The target is fumarate hydratase from the Terrabacteria group, possibly a single domain of it.

Target sequence: MEKIIQLPINQADIDKLNIGDFVYLEGILYTARDASHSKMVELLNNNKPLPFEIKGQSIYYMGPSPTPTHLPCGSAGPTTSSRMDVYTPRLLEEGLRVMIGKGDRSQLVADSIKKNHAVYFGTIGGAGAYLGQCIKKMECIAFDELGAEAVYKLHIEKFPAIVLLK

Starting minibinder: MTAEEKREVLTILFYITEALEGIIEYLEKNYPEESKEIQRRIRKVIKSIEKIEMELLRELAEQ

Predicted structure:
């Protein structure tokens, strides 16, 4: 059966997911890569607010892409998730619940995901053009000086993902 | 194929691509100069699989 998961996710949906499940994600998703992660952890270390309310939220590790004139985002494939490993446990402690990317995570991150009752998805990286079509709205909300690595708020529909860790 | 069978094939292809990316990461870390041609060939295989994945995703969207 087709499984559709609404974002921001609730704990009941996380509890029902099994590793290897193919799902579609719909709703609100934030992008952030290593430069934005570094800035967010710096804010936390200085007791400053994050640029968005992170509790229950979802971060997509979106790779670089050119944007065609007729789409909000051209190609929207993931970058390698392990680049964010050093920052990830702190964000999970702050309430992050969904991460989307590709590739393996360190044992430290895997343990933190379990401890915080979170979930890590992989997405089908070669479907970057397809994933770009799933993005219905894209708005820069923080760190615009970082350009493509800025924090963007996305509205997504039928975004394919596979449960890798929980 | 049924929609369920297409999703199963997509999941399998995803894990195959993950493994191929792992090989590229290993080669880049340990043999960055001498493995460039091998990496290029593996990336061509990944691209072929990705075309199949995109076709299956579009078929699922039409059902």
């Amino acid at each position: 059966m087709e499984k559709i998961i609404q974002l921001p996710i609730n704990q009941a949906d996380i509890d029902k997911l099994n590793i290897g499940d193919f799902v579609y994600l719909e709703g609100i998703l934030y992008t952030a890569r290593d430069a934005s992660h570094s800035k967010m952890v710096e804010l936390l270390n200085n007791n400053k607010p994050l640029p968005f309310e992170i509790k229950g939220q979802s971060i997509y590790y979106m790779g670089p892409s050119p944007t065609p004139t007729h789409l909000p985002c051209g190609s929207a494939g993931p970058t390698t998730s392990s680049r964010m490993d050093v920052y990830t446990p702190r964000l999970l402690e702050e309430g992050l619940r969904v991460m989307i990317g590709k590739g393996d995570r360190s044992q430290l991150v895997a343990d933190s995901i379990k401890k915080n009752h979170a979930v890590y998805f992989g997405t089908i990286g070669g479907a970057g053009a397809y994933l770009g079509q799933c993005i219905k709205k894209m708005e820069c909300i923080a760190f615009d000086e970082l350009g493509a690595e800025a924090v963007y708020k996305l509205h997504i529909e039928k975004f394919p993902a596979i449960v890798l860790l929980k | 194929m049924t929609a369920e069978e297409k999703r199963e094939v997509l999941t399998i292809l995803f894990y195959i691509t993950e493994a191929l990316e792992g090989i590229i990461e290993y080669l880049e870390k340990n043999y960055p100069e001498e493995s460039k041609e091998i990496q290029r060939r593996i990336r061509k295989v990944i691209k072929s699989i990705e075309k199949i994945e995109m076709e299956l995703l579009r078929e699922l969207a039409e059902q």

Every structure and outcome here comes from a model's prediction, not from an experiment.

## Round 1: R7K, T11Y, F14W, E50D

How do these edits alter the interaction? It is predicted to weaken sharply, and the model cannot place the binder reliably. In the starting design, the binder's Thr11 and Phe14, on its first helix, both rest against target Ile162. Larger rings may crowd that spot, though any of the edits could be responsible.

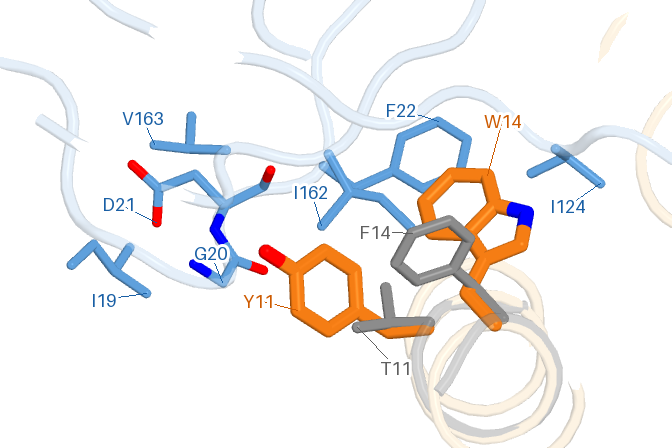
F14W and T11Y laid onto the earlier pose near target Phe22 and Ile162, with old side chains gray, new ones orange and target residues blue. Throughout, dashed lines are the polar contacts of just the one model drawn; a bond that most other predictions lack is treated as absent in the text.

## Round 2: T11E, L57I

Does this pair improve affinity? No, predicted binding is far weaker, with no dependable pose. T11E puts a charge beside the target's greasy Ile162. L57I reshapes a second-helix side chain that sits against target Ile124, Tyr130 and Pro160. Either could spoil the fit.

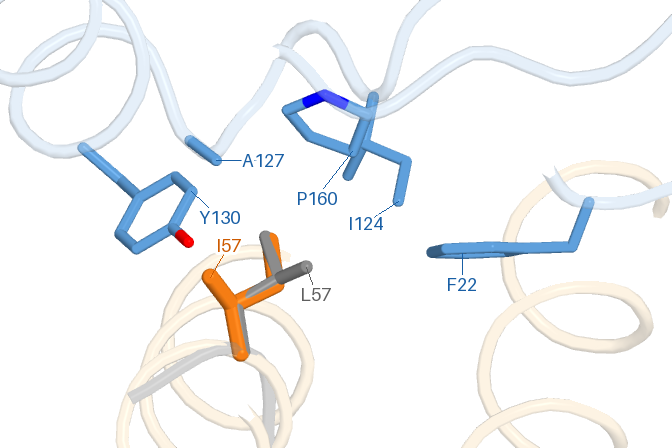
L57I laid onto the earlier pose near target Ile124, Tyr130 and Pro160.

## Round 3: F14Q, E18R, E21Q, R58E

What's the verdict on this set? Unfavorable: weaker predicted binding. The binder's Gln14 hydrogen-bonds to the backbone of target Thr123, and its Arg18 forms a salt bridge with target Asp104. These gains apparently fail to repay the loss of Phe14's broad packing and Glu21's salt bridge to target Lys102.

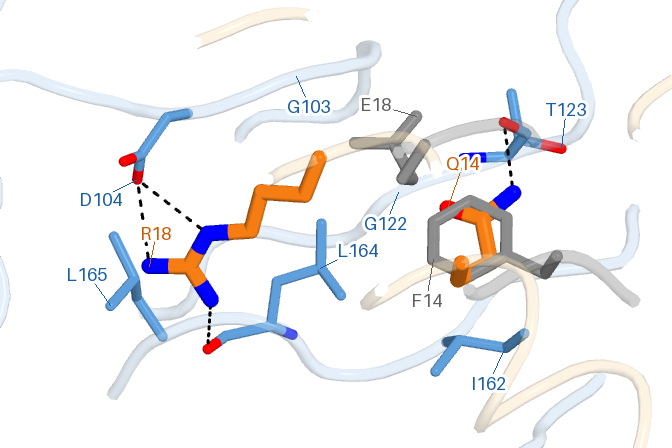
F14Q and E18R with target Asp104, Thr123 and Ile162.

## Round 4: K47R

What does K47R do to the interaction? The model leaves it essentially unchanged. Neither lysine nor arginine keeps in touch with the target from this second-helix position, so the starting design stays.

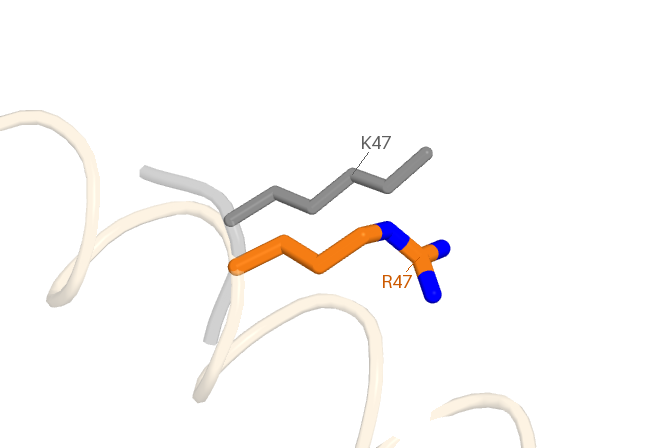
K47R, with no target residue close enough to draw.

## Round 5: Y15E

Does Y15E bind more tightly? No, its predicted affinity drops. The binder's Tyr15 only grazes target Gly20, Ile162, Val163 and Leu164, while glutamate makes no lasting contact. Even light cover over this nonpolar patch seems to matter.

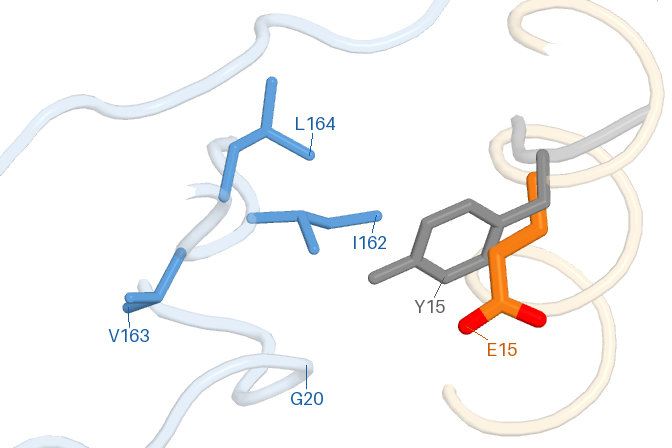
Y15E with target Gly20, Ile162, Val163 and Leu164.

## Round 6: R7Y, E50H, R58T, L60K

Where does this combination land? On the unfavorable side, with weaker modelled binding. The binder's Tyr7 keeps the contact with target Phe22 and adds Tyr24 and a hydrogen bond to Glu2. Its Thr58 meets target Tyr130, while Lys60 loses a faint touch on target Tyr24. These contacts do not explain the decline.

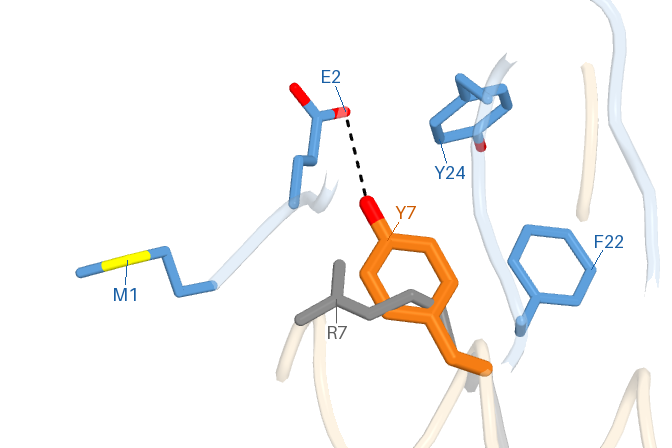
R7Y with target Glu2, Phe22 and Tyr24.

## Round 7: E50H

How does E50H alone affect the interaction? It is predicted to stay about the same. Glutamate already lies against target Gly126, and histidine adds Gly125 and a hydrogen bond to the Gly126 backbone. This suggests that round 6's decline involved its other edits. The starting design remains the best design so far.

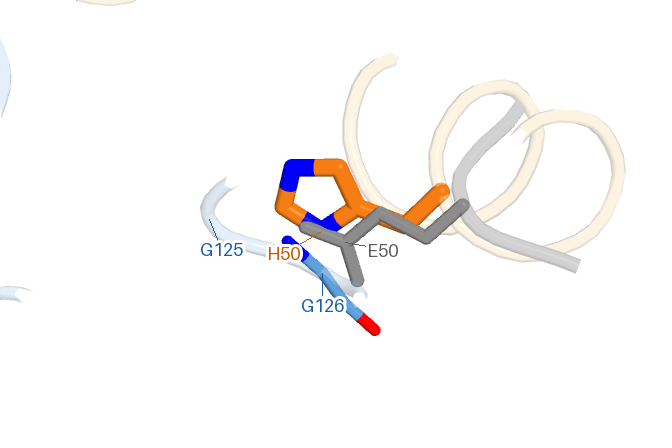
E50H with target Gly125 and Gly126.

## Round 8: R7W, Y15F, E18N, E50V

Is affinity higher with these edits? No, it is predicted to be much lower, and the pose is uncertain. The edits replace the binder's contact with target Phe22, its hydrogen bond to the Gly103 backbone and its packing on Gly126, and also strip Tyr15's hydroxyl. No single cause stands out.

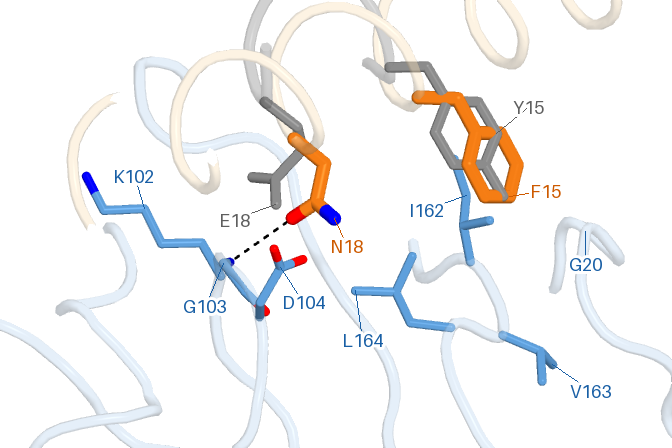
Y15F and E18N near target Gly103, Ile162 and Leu164.

## Round 9: F14V

What's the verdict on F14V? Indifferent: no real change in predicted binding. Valine gives up target Gly122, Thr123 and Leu164, but keeps Ile162 and reaches Ile124. A smaller hydrophobic residue evidently serves here, though Phe14 stays in the binder.

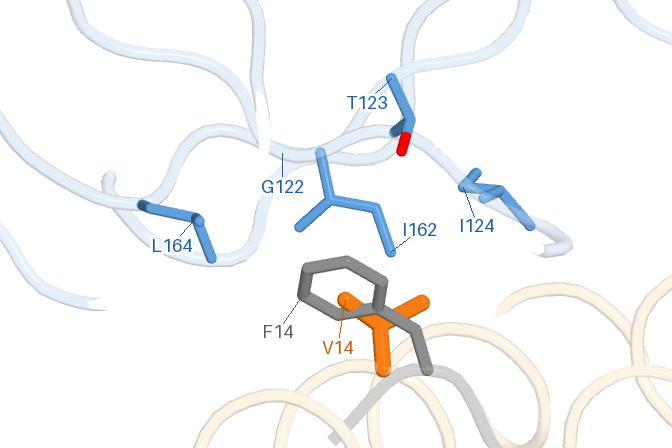
F14V with target Thr123, Ile124, Ile162 and Leu164.

## Round 10: E18M

How does E18M change the interaction? The model predicts a stronger one. The binder trades a hydrogen bond to the backbone of target Gly103 for packing against Leu164. Flexible, nonpolar methionine probably suits that leucine, and costs less to pull out of water than a charge. This becomes the best design so far.

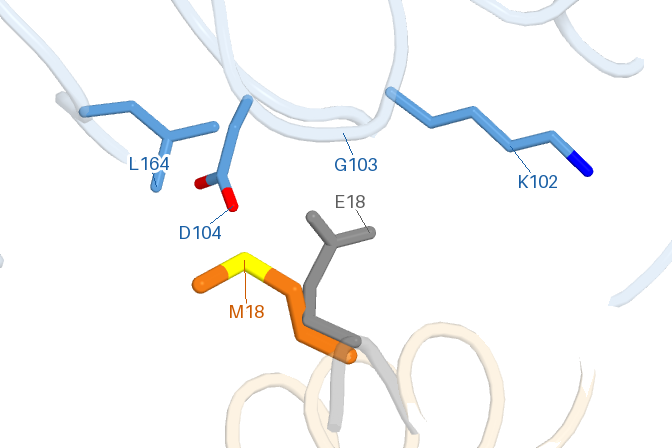
E18M with target Gly103 and Leu164.

## Round 11: R7H, E50N, E53S, L57A

Do these edits beat the best design so far? No, predicted affinity plunges and no convincing pose emerges. Alanine is probably too short to replace the binder's Leu57 against target Tyr130 and Pro160. The other edits alter residues touching target Phe22 and Gly126, so the blame may be shared.

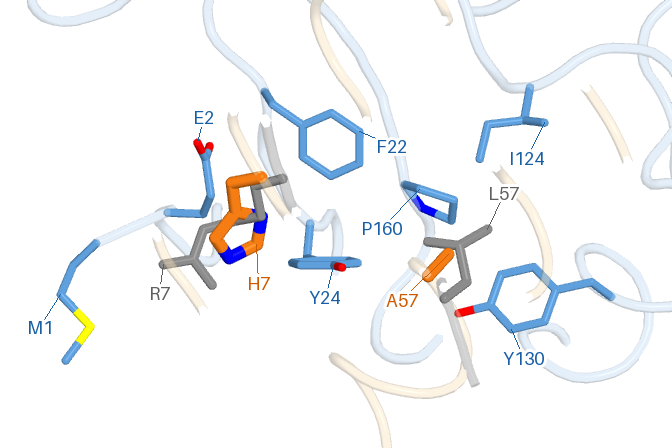
L57A and R7H near target Phe22, Tyr130 and Pro160.

## Round 12: Y15Q, E50S

How does this pair fare? Poorly, with much weaker predicted binding. The binder's Gln15 leaves the target, its Ser50 keeps target Gly126 but not Ala127, and its Phe14 slips off target Leu164. As in round 5, losing the ring at position 15 may matter, though it is not isolated here.

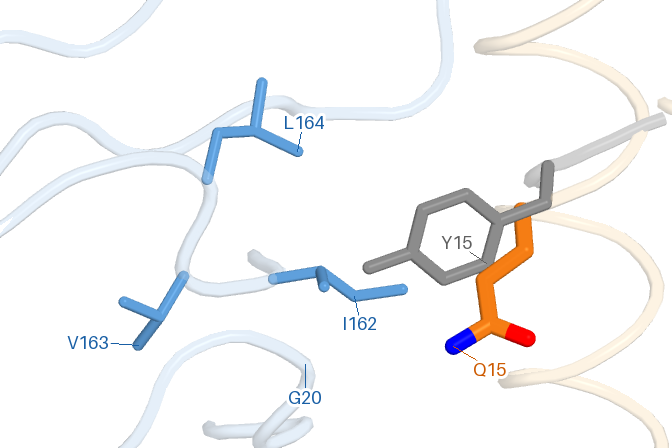
Y15Q with target Gly20, Ile162 and Leu164.

## Round 13: E4D, R58Y

What happens to the interaction with this pair? Very little, according to the model. The binder's Asp4 hydrogen-bonds to the backbone of target Met1, and Tyr58 rests on target Tyr130, which arginine only brushed. The added contacts bring no clear gain, and neither edit is kept.

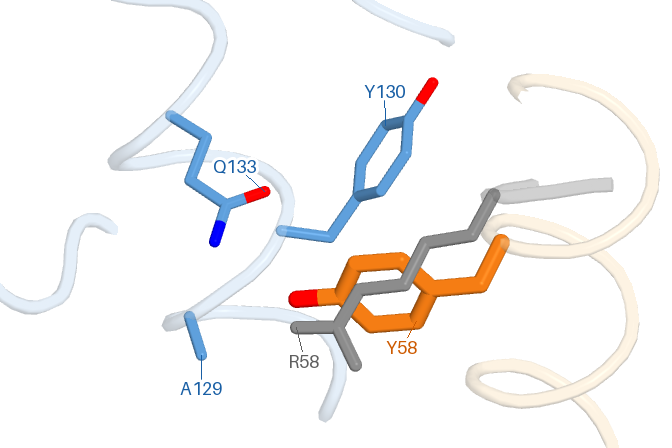
R58Y with target Ala129, Tyr130 and Gln133.

## Round 14: L57Y

Does L57Y raise affinity? No, predicted binding falls steeply, and the model finds no trustworthy pose. Leucine nestles against target Tyr130 and Pro160, where a rigid ring with a hydroxyl probably cannot fit. With the earlier isoleucine and alanine variants, this points to a site that is particular about shape.

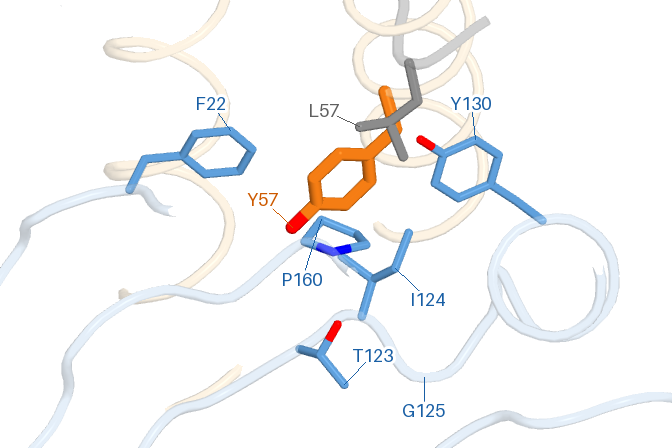
L57Y with target Ile124, Tyr130 and Pro160.

## Round 15: L10K, M18R

What's the call on this pair? Strongly unfavorable in the prediction, with the binder's position unresolved. Its Leu10 had covered target Phe22, and its Met18 target Leu164. Putting positive charges against both nonpolar surfaces is the likely problem.

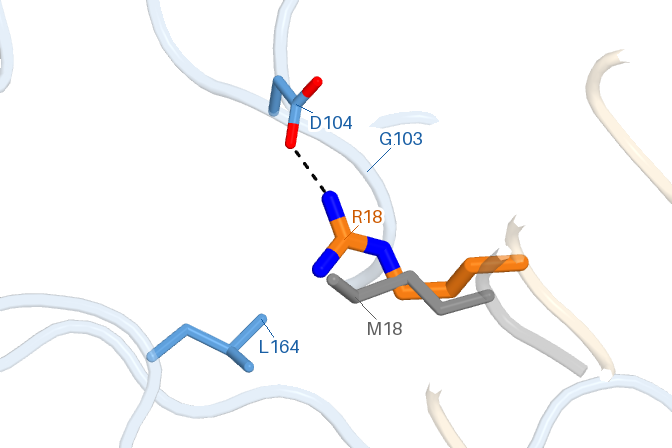
M18R near target Gly103, Asp104 and Leu164.

## Round 16: E4R, T11Y, L57I, A61Y

How do these edits shift the interaction? It is predicted to be greatly diminished. The binder's Tyr11 adds target Gly20 and its Tyr61 reaches target Lys158, but Ile57 trades target Pro160 for Ile124, and Arg4 holds on to nothing. Both T11Y and L57I appeared in earlier steep drops, making them suspects.

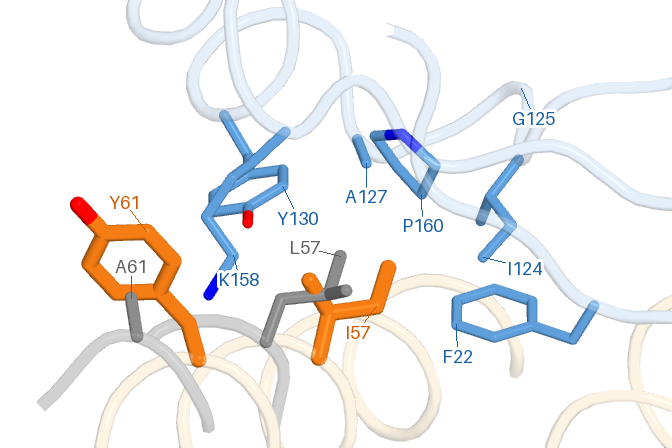
L57I and A61Y with target Ile124, Tyr130, Lys158 and Pro160.

## Round 17: L10I, T11V, I49V, R58Y

Does this set enhance affinity? Yes, predicted binding improves, and all four edits carry forward. The binder's Ile10 stays on target Phe22, while Val11 touches Phe22 as well as Ile162. Swapping threonine's hydroxyl for a methyl plausibly suits that greasy surface.

The binder's Tyr58 meets target Tyr130, its Tyr15 settles onto target Gly20, and its Glu50 hydrogen-bonds to the backbone of target Gly126. Val49 stays off the interface. No edit can claim the gain alone.

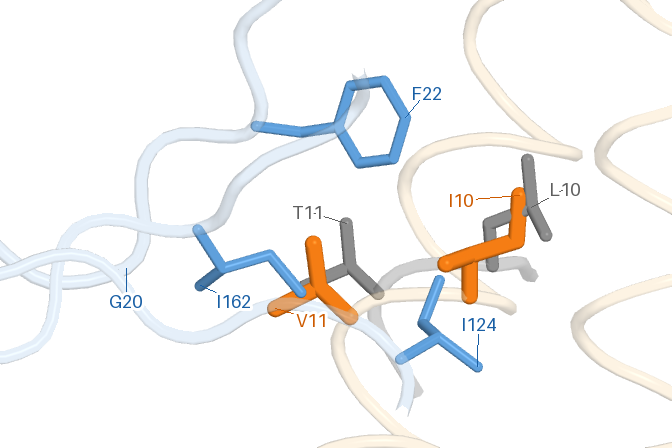
T11V and L10I with target Phe22 and Ile162.

## Round 18: Y15K, E50G, E53F, Y58F

What's the verdict here? Unfavorable: far weaker predicted binding. The binder's Lys15 abandons target Gly20 and Leu164, and Gly50, a poor helix former, loses the hydrogen bond to target Gly126. The new phenylalanines reach target Ala127 and Gln133, but the binder's Val11 and Leu57 shed hydrophobic contacts, suggesting a looser central fit.

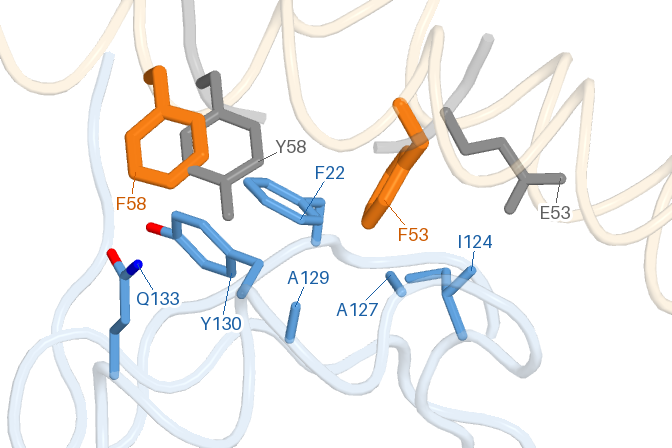
Y58F and E53F with target Ile124, Ala127, Tyr130 and Gln133.

## Round 19: G22R, M54I

How does this pair alter the interaction? It is predicted to strengthen, and both edits are kept. Where glycine had no steady contact, the binder's Arg22 forms a salt bridge with target Asp104, and arginine also favors a helix more. Its Ile54 keeps methionine's contact with target Ala127, while Glu50 lets go of target Gly126. The bridge is a plausible source of the gain, but is not tested alone.

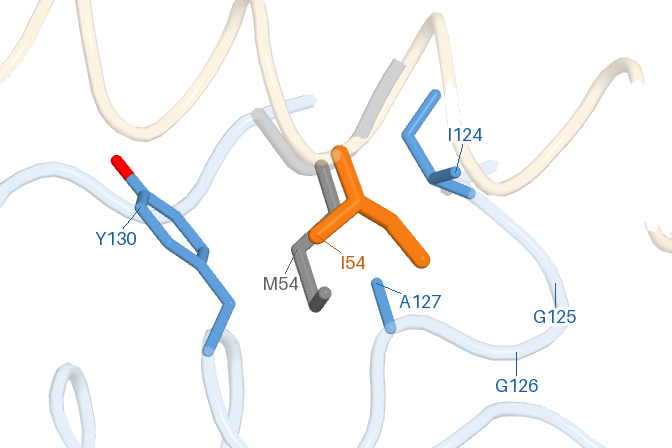
M54I with target Gly126, Ala127 and Tyr130.

## What this target wants

The best design overall comes from round 19 and carries L10I, T11V, E18M, G22R, I49V, M54I and R58Y. It is predicted to bind far better than the start, with a confidently modelled interface.

Final sequence: MTAEEKREVIVILFYITMALERIIEYLEKNYPEESKEIQRRIRKVIKSVEKIEIELLYELAEQ

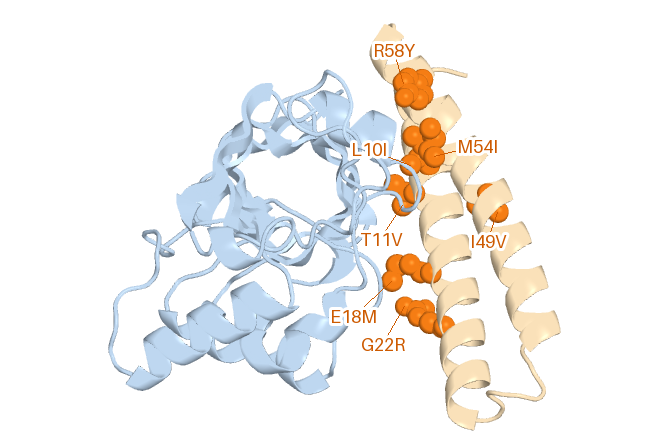
The final complex, with the target pale blue, the binder pale orange and side chains that differ from the start as orange spheres.

The predictions favor a hydrophobic face on the binder's first helix. Compact, branched residues at positions 10 and 11 cover target Phe22 and Ile162, with phenylalanine or valine beside them at 14. Tyr15 and Met18 extend the cover to target Gly20 and Leu164. At the edges, the binder keeps Arg7 against target Glu2 and Phe22, and Arg22 paired with target Asp104.

On the second helix, the predictions favor leucine at 57, set among target Phe22, Ile124, Tyr130 and Pro160. The binder's Ile54 and Tyr58 fit alongside it, while positions 47 and 50 each tolerate a swap.

The model disfavors tyrosine at 57 and glutamate at 15. Edits made in combination also caution against charges on the hydrophobic face, a bulky ring at 11, and any other replacement of Leu57 or Tyr15. Extra hydrogen bonds alone bring no predicted gain, and the clearest single improvement trades one for nonpolar packing.